Side-chain replacements in a nanobody against a PD-(D/E)XK nuclease domain

The target was a PD-(D/E)XK nuclease domain-containing protein from Fastidiosibacteraceae, possibly a single domain of it: MSRNNDTIPEDVTNHGKIDLTIIMRDKVVIIEFKLAKLGDAKSAIQQIKDKNYAEKYLSSNKPVYLIGMSFDPIERNVIDLVSECLDA

The starting binder was a nanobody, numbered here sequentially rather than by an antibody scheme: QVQLQESGGGLVAAGGSLRLSCAASGNLDSLLVVGWYRQAPGKERELVASIFFFGLTSYADSVKGRFTISRDNAKNTVYLAMASLKPEDTAVYYCAAMDFNVTLNSPNSEDNYKYWGQGTQVTVSS

Co-folded model of the target and the binder:
């Protein structure tokens, strides 16, 4: 467990990469974190697309947002972030 | 659209505490990030704290350990608890937010913040 994060998923701090899907009342959000030394926010979004993580949500009547994030675990900050809506 | 309204500013002695509130007119779940910016006279506006909808927080070095950002989804409100205030914290504080329609950004980039409050003055006397 990370003891220095205010809300960062433990997997981001321990494994270098995390997929997180949050299903909300009005949207679906698919988040990919990468440690900064392993990739950037654009590569994180590309991985979401390459793995078809969004496929099962595309038939819903909700927009699906892909969020790629690059994170520095030493400085405990997000360095880069990209958000993309698939229903556009 | 979302409207943001700050409150809780005022005059406080050095070493004191204040809590700023940012009430959102819409659902906080429509906002990817809510942040607090401040602008002192003659200075550029700077991001001092931010919080993602899933709870991840970030702080400027100048306020780390003294300020705490939090959110209360039931009240559609984001808070900035400020402790150990210093005269250099004197500024107009703005609540700002970005929605999920961000194409490329850093959380610190002001250009990504689409919604802005009118500001609340914080004055710290020595």
């Amino acid at each position: 467990m990370s003891r220095n994060n205010d809300t960062i998923p433990e997997d981001v701090t321990n494994h270098g990469k995390i997929d997180l899907t949050i299903i909300m009342r009005d949207k679906v959000v698919i988040i990919e974190f990468k440690l900064a030394k392993l990739g950037d926010a654009k590569s994180a979004i590309q991985q979401i697309k390459d793995k078809n993580y969004a496929e099962k949500y595309l038939s819903s009547n909700k927009p699906v947002y892909l969020i790629g994030m690059s994170f520095d675990p030493i400085e405990r900050n997000v360095i880069d972030l990209v958000s993309e809506c698939l229903d556009a | 659209q979302v409207q943001l309204q700050e409150s809780g500013g005022g005059l406080v002695a050095a070493g004191g505490s204040l809590r700023l509130s940012c009430a959102a007119s819409g659902n906080l779940d429509s906002l990817l990030v809510v942040g607090w910016y401040r602008q002192a006279p003659g200075k550029e506006r700077e991001l001092v704290a931010s919080i993602f909808f899933f709870g991840l927080t970030s702080y400027a070095d100048s306020v780390k350990g003294r300020f705490t950002i939090s959110r209360d989804n039931a009240k559609n409100t984001v808070y900035l608890a400020m402790a150990s205030l210093k005269p250099e914290d004197t500024a107009v504080y703005y609540c700002a937010a970005m929605d999920f329609n961000v194409t490329l950004n850093s959380p610190n980039s002001e250009d990504n913040y689409k919604y802005w409050g009118q500001g609340t003055q914080v004055t710290v006397s020595s």

The site lay mostly on the target's strands. Binder F52, F53 and F54 in CDR2 covered a hydrophobic patch that included target I22, I31 and M69. CDR1 reached target M24, K27 and L81, while CDR3 ran from target Y65 to the strand spanning V78 to S83.

All structures and outcomes here were computed, and none was tested in the laboratory. Each step was made from, and compared with, the parent sequence, meaning the best design up to that point.

1. We began with F100V in CDR3. The phenylalanine lay against target K27, V29, Y65 and I67, and its backbone hydrogen-bonded to target S83. The predicted effect was strongly negative. No reliable binding arrangement emerged, so contacts could not be compared, but valine was probably too small to span the surface the ring had covered.

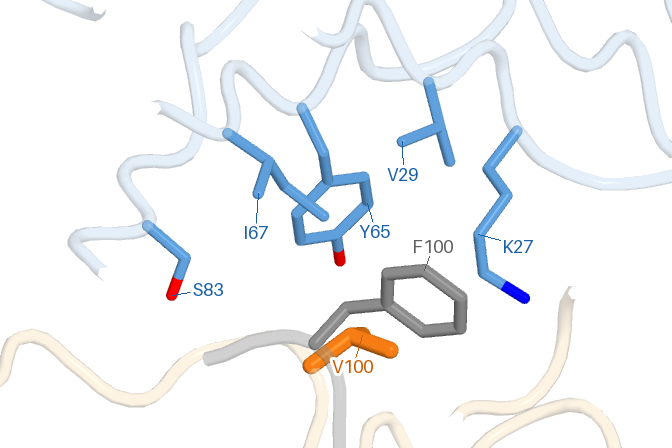
F100V beside target K27, V29, Y65, I67 and S83, with the old side chain gray, the new one orange and target residues blue. These views use one predicted model apiece and draw its polar contacts as dashes; the description keeps to bonds found in a majority of the models.

2. S106I replaced a CDR3 serine that had no consistent contact with the target. The predicted effect was neutral, and the parent sequence stayed. Isoleucine found no lasting partner either, so its extra hydrophobic surface apparently went unused.

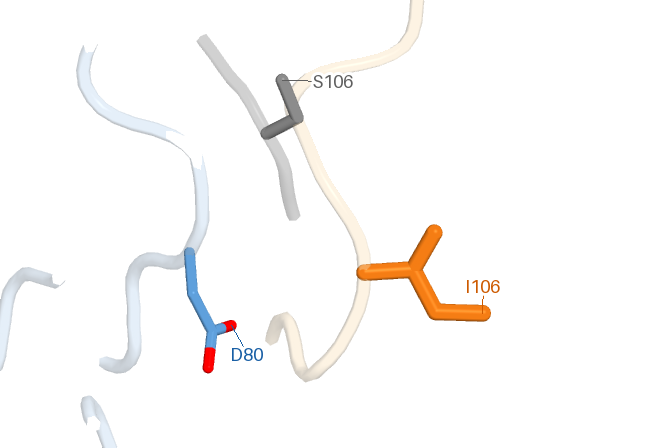
S106I near target D80, with the old binder laid onto the new pose.

3. Next door, N105G removed the side chain from a residue whose backbone paired with that of target L81. The predicted effect was positive, making this the parent sequence. Glycine kept the hydrogen bond, while binder V102 gained contact with target L81, L104 with target V82, and S106 with the backbone of target I79. Losing the side chain may have let the loop settle closer along the strand.

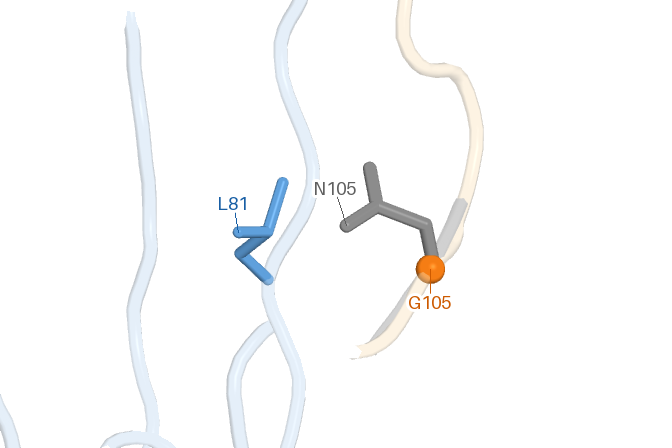
N105G beside target L81.

4. L104Y changed the leucine that now rested on target V82. Here the predicted effect was positive, and tyrosine was carried forward. It retained V82, reached target K42 and D80, and hydrogen-bonded to D80. The backbone bond to target S83 shifted from binder V102 to T103. A broad ring with a polar tip seemed to suit this meeting of hydrophobic and charged residues.

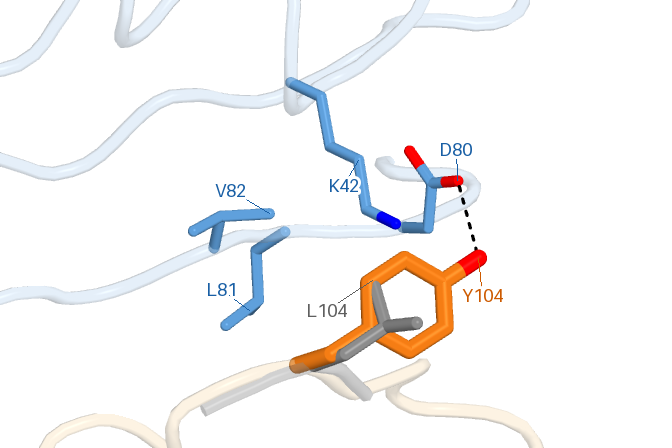
L104Y with target K42, D80, L81 and V82.

5. S58N, V102G, Y104I and P107A came together. Besides the tyrosine's contacts, binder S58 had brushed target R76 and N77, V102 had brushed L81 and S83, and P107 had rested on V78. Their predicted effect was strongly negative. N58 bonded to the backbone of target V78 and A107 still reached that residue, but I104 only grazed target L81. Losing the tyrosine was a plausible cause, though not an isolated one.

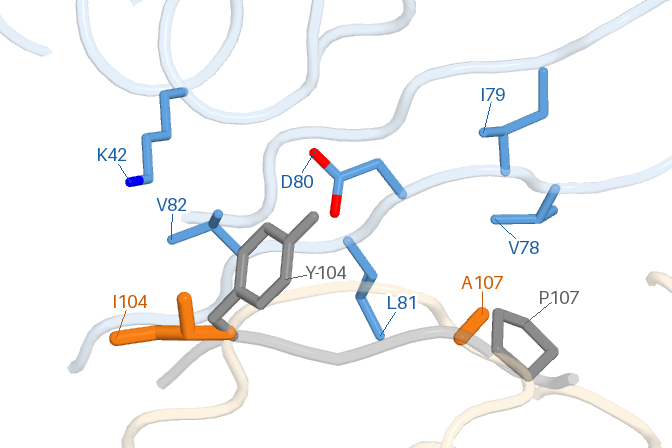
Y104I and P107A with target K42 and V78 to V82.

6. S58N and Y104I returned alongside G105V and N108G. The glycine had paired with target L81, and N108 had lightly touched target N77. The combination had a large negative predicted effect. V105 kept the backbone bond and I104 met target K42 and V82, but the bond to target D80 disappeared, as did that between binder T103 and target S83. CDR3 may have fitted less well, with no single replacement clearly responsible.

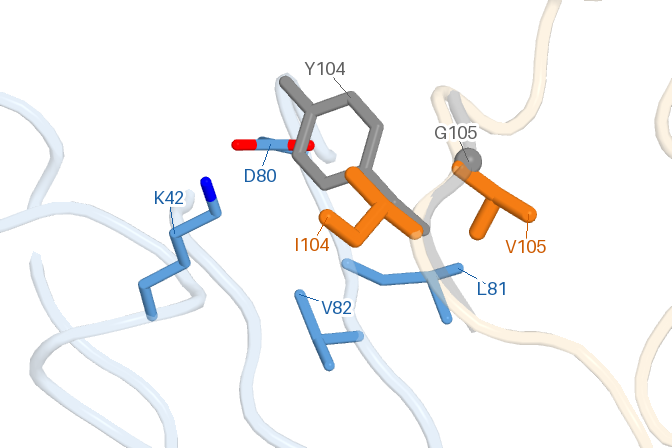
Y104I and G105V with target K42, D80, L81 and V82.

7. N108E put a charge on the residue that skimmed target N77. Its predicted effect was negligible, and it was not retained. Glutamate remained just as peripheral, apparently without a partner for its charge.

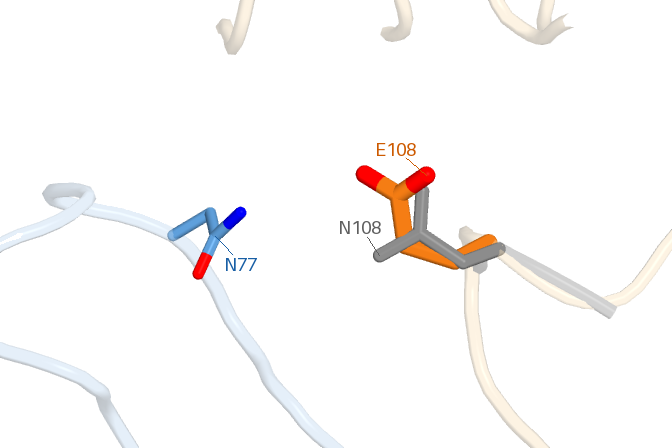
N108E near target N77.

8. S106K replaced the serine, which by now hydrogen-bonded to the backbone of target I79. The predicted effect was neutral, leaving the parent sequence unchanged. Lysine gave up that bond and leaned against target D80, without an evident salt bridge. The two contacts may have been of similar, modest value.

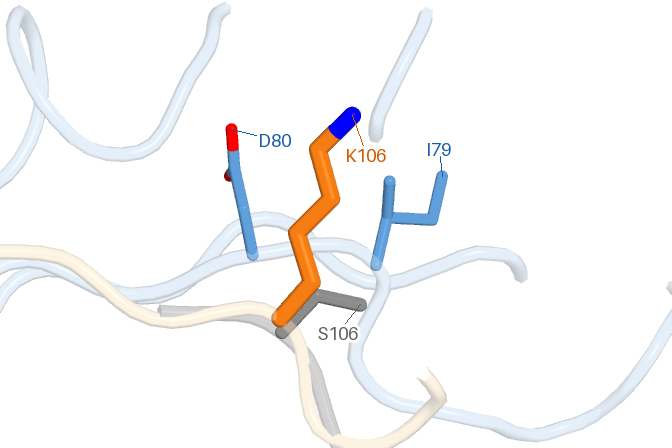
S106K with target I79 and D80.

9. In CDR2, G55T replaced a glycine whose backbone bonded to target N5. A negative predicted effect followed. Threonine made no lasting contact, and despite gains elsewhere, binder F52 lost target V78 and L81, while F53 lost target V29. The turn may have needed a backbone shape that glycine adopts easily and branched threonine resists.

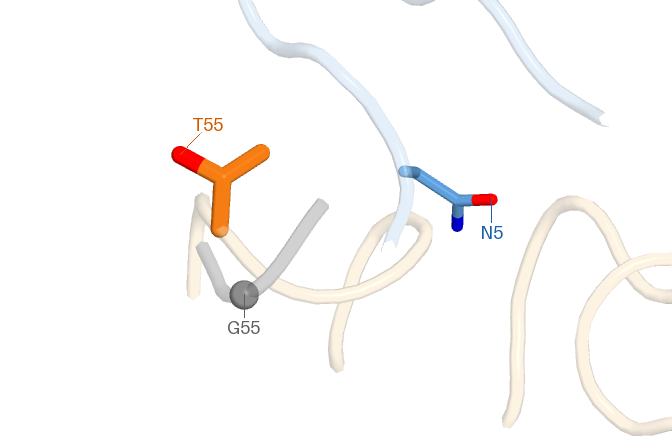
G55T near target N5.

10. This step combined F54Y, L56Y, T103W and Y104V. Binder F54 had touched target I8, I22, I31, F33 and M69, L56 had met P9, T103 had paired with S83, and Y104 had held K42, D80 and V82. The predicted effect was strongly negative. Y54 traded target I8 and M69 for L20, and Y56 moved to target R76 and V78, while the CDR3 replacements lost their bonds to S83 and D80. Those losses, or a hydroxyl in the hydrophobic patch, could have been responsible.

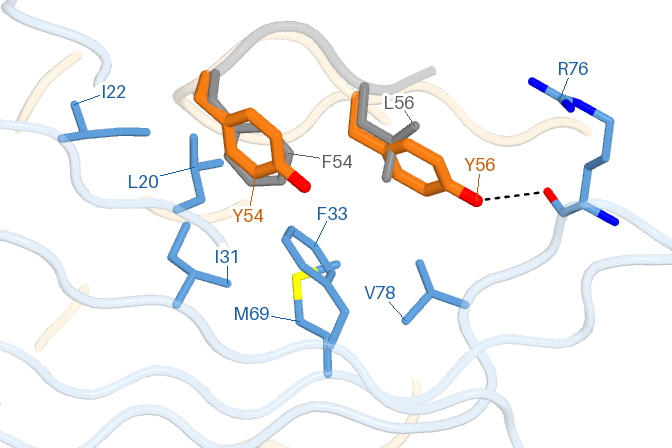
F54Y and L56Y with target L20, I22, I31, F33, M69, R76 and V78.

11. D29P, N101D, T103S and P107L were made together. Binder D29 had touched target M24 and bonded through its backbone to K27, N101 had grazed Y65, T103 had paired with S83, and P107 had met V78. Overall, the predicted effect was negative. All four new residues made only glancing contacts, and both backbone bonds vanished. Proline's lack of an amide hydrogen might explain the loss at K27, but its share of the outcome was unknown.

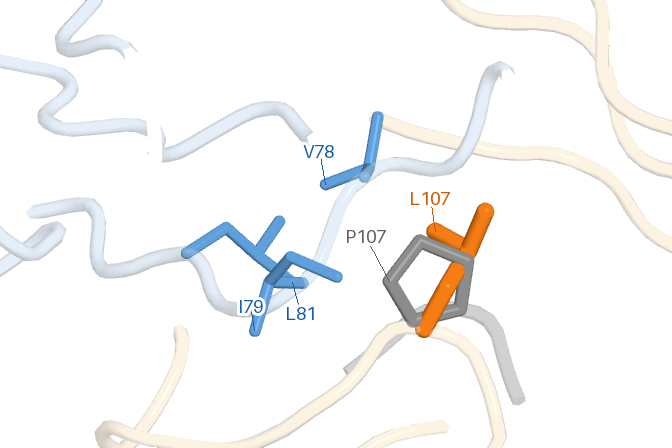
P107L with target V78, I79 and L81.

12. S106F tried an aromatic ring in place of the serine bonded to target I79. The predicted effect was again neutral, and serine stayed. Phenylalanine lay against target D80, and the bond to target S83 moved back to binder V102. With such different side chains tolerated, this position seemed to contribute little.

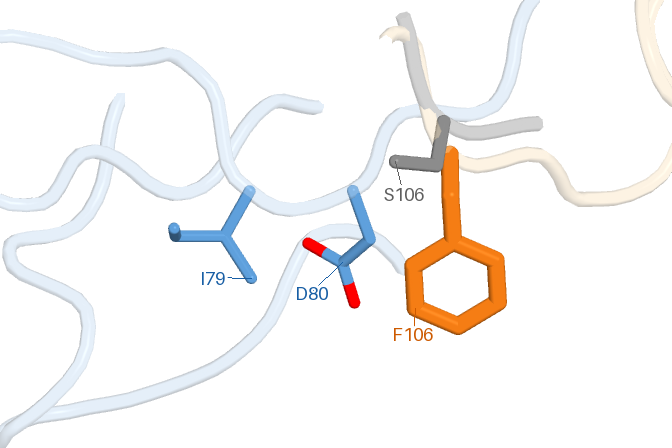
S106F with target I79 and D80.

13. S58R lengthened the serine that brushed target R76 and N77. There was no appreciable predicted effect, so it was not carried forward. Arginine hydrogen-bonded to target N77 and the backbone of E75, while binder L56 lost target P9. Exposed polar bonds compete with water, which may explain why they brought so little.

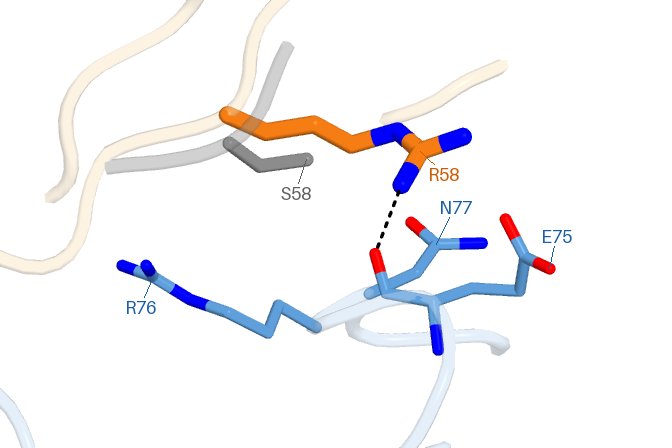
S58R with target E75, R76 and N77.

14. F100L revisited the ring lying on target K27, V29, Y65 and I67. The predicted effect was large and negative. Leucine kept K27, Y65 and the backbone bond to S83, but lost V29 and I67. Together with the valine result, this suggested that hydrophobicity alone was insufficient and the ring's breadth mattered.

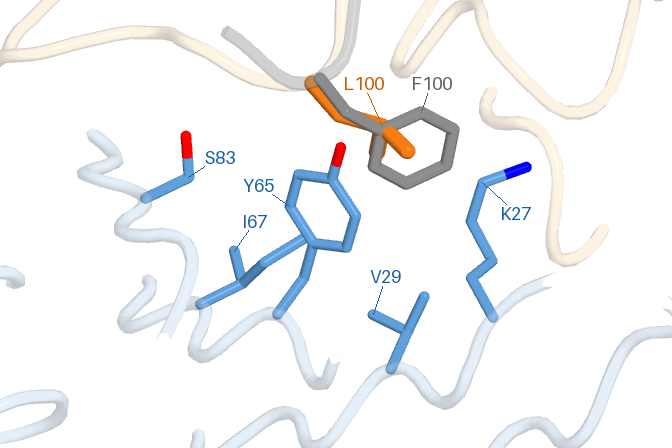
F100L with target K27, V29, Y65, I67 and S83.

15. G105K added a long side chain where the binder backbone paired with target L81. Its predicted effect was negative. The pairing was lost and lysine merely grazed target I79, while binder T103 and Y104 lost their bonds to target S83 and D80. A side chain here probably hindered the loop's close approach.

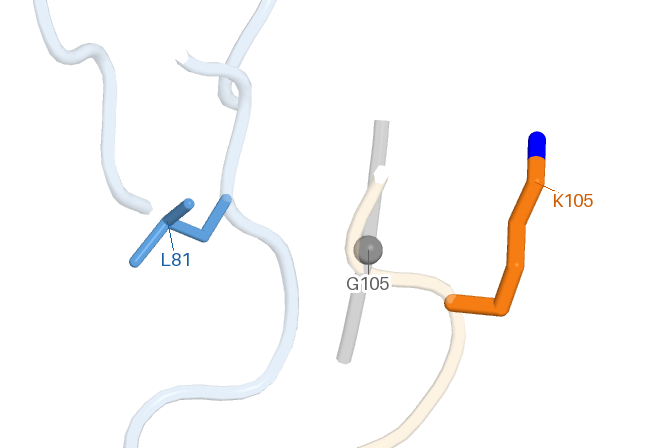
G105K beside target L81.

16. F52V, F54W, S58N and V102W formed the next set. Binder F52 had covered target M69, V78 and L81, F54 had sat in the patch around I22 and I31, and the other two had made only light contacts. The predicted effect came out negative. W54 spread across the patch, N58 bonded to target V78 and W102 reached target E84, but V52 lost steady contact. The larger rings may not have compensated for the missing one.

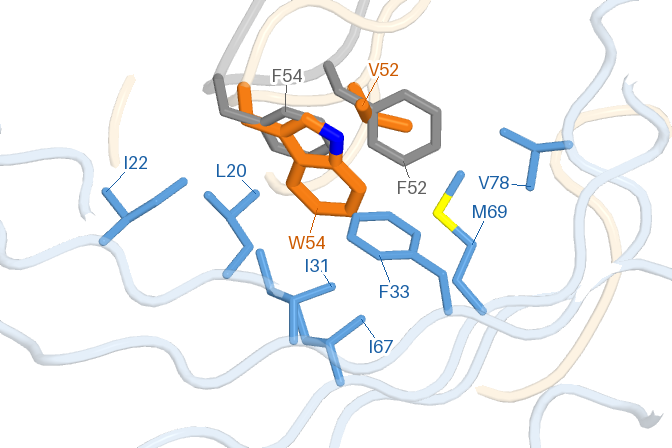
F54W and F52V with target L20, I22, I31, F33, I67, M69 and V78.

17. L32A and Y104I were joined by S109R and D111G. Binder L32 had rested on target L81 and Y104 on K42, D80 and V82, whereas the other two had no regular partners. This set had a negative predicted effect. A32, R109 and G111 made no steady contact, and I104 only skimmed the strand. Lost packing at binder positions 32 and 104 was a likely explanation.

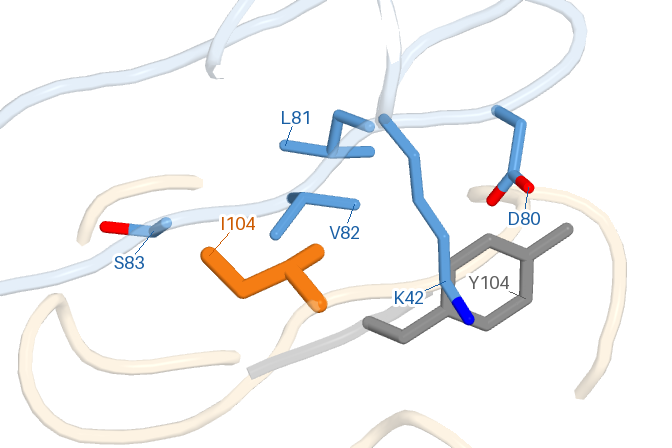
Y104I with target K42 and D80 to S83.

18. S58N was combined with D99G, N101L and P107I. Binder S58 had brushed target R76 and N77, D99 had no steady partner, N101 had grazed Y65, and P107 had rested on V78. The predicted effect was positive, and all four were kept. N58 met target N77 and bonded to the backbone of V78, L101 settled on target Y65, and G99 made no steady contact. I107 touched target V78 and L81 and paired with the backbone of I79, plausibly using the amide hydrogen that proline lacks. Alanine and leucine had not made that bond in earlier sets, and S58N had appeared in unfavorable ones, so no replacement could take sole credit.

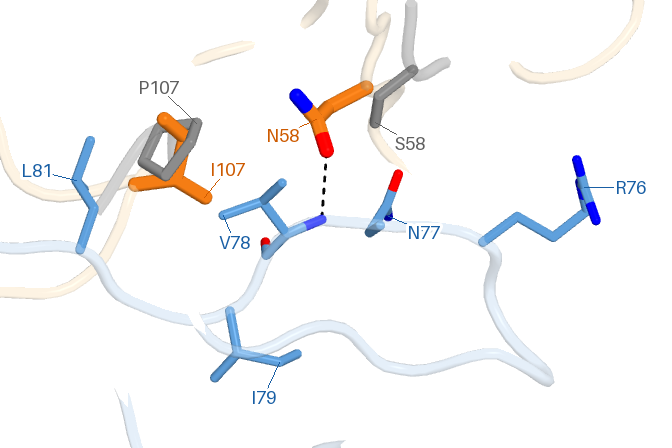
P107I and S58N with target R76, N77, V78, I79 and L81.

That design was the best overall, carrying S58N, D99G, N101L, L104Y, N105G and P107I. It had a confidently modelled interface and was predicted to be far better than the start: QVQLQESGGGLVAAGGSLRLSCAASGNLDSLLVVGWYRQAPGKERELVASIFFFGLTNYADSVKGRFTISRDNAKNTVYLAMASLKPEDTAVYYCAAMGFLVTYGSINSEDNYKYWGQGTQVTVSS

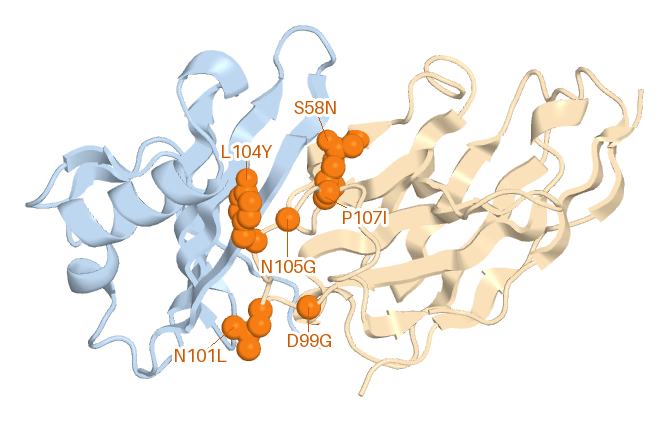
The final complex, with the target pale blue, the binder pale orange and side chains that differ from the start as orange spheres.

What did this target want? The predictions favored aromatic cover for its hydrophobic face, most clearly binder F100 over target V29, Y65 and I67. Phenylalanines at binder positions 52 to 54 covered the neighboring patch, though none was tested alone. Along the target strand from I79 to S83, the predictions favored close backbone pairing through binder positions 102, 105 and 107, with glycine at 105 and tyrosine at 104 reaching target K42 and D80. Binder N58, G99, L101 and I107 were favored as a group, while positions 106 and 108 tolerated change without benefit. The changes to avoid were smaller aliphatic residues at binder position 100, threonine in place of G55, lysine in place of G105 and, less certainly, giving up Y104.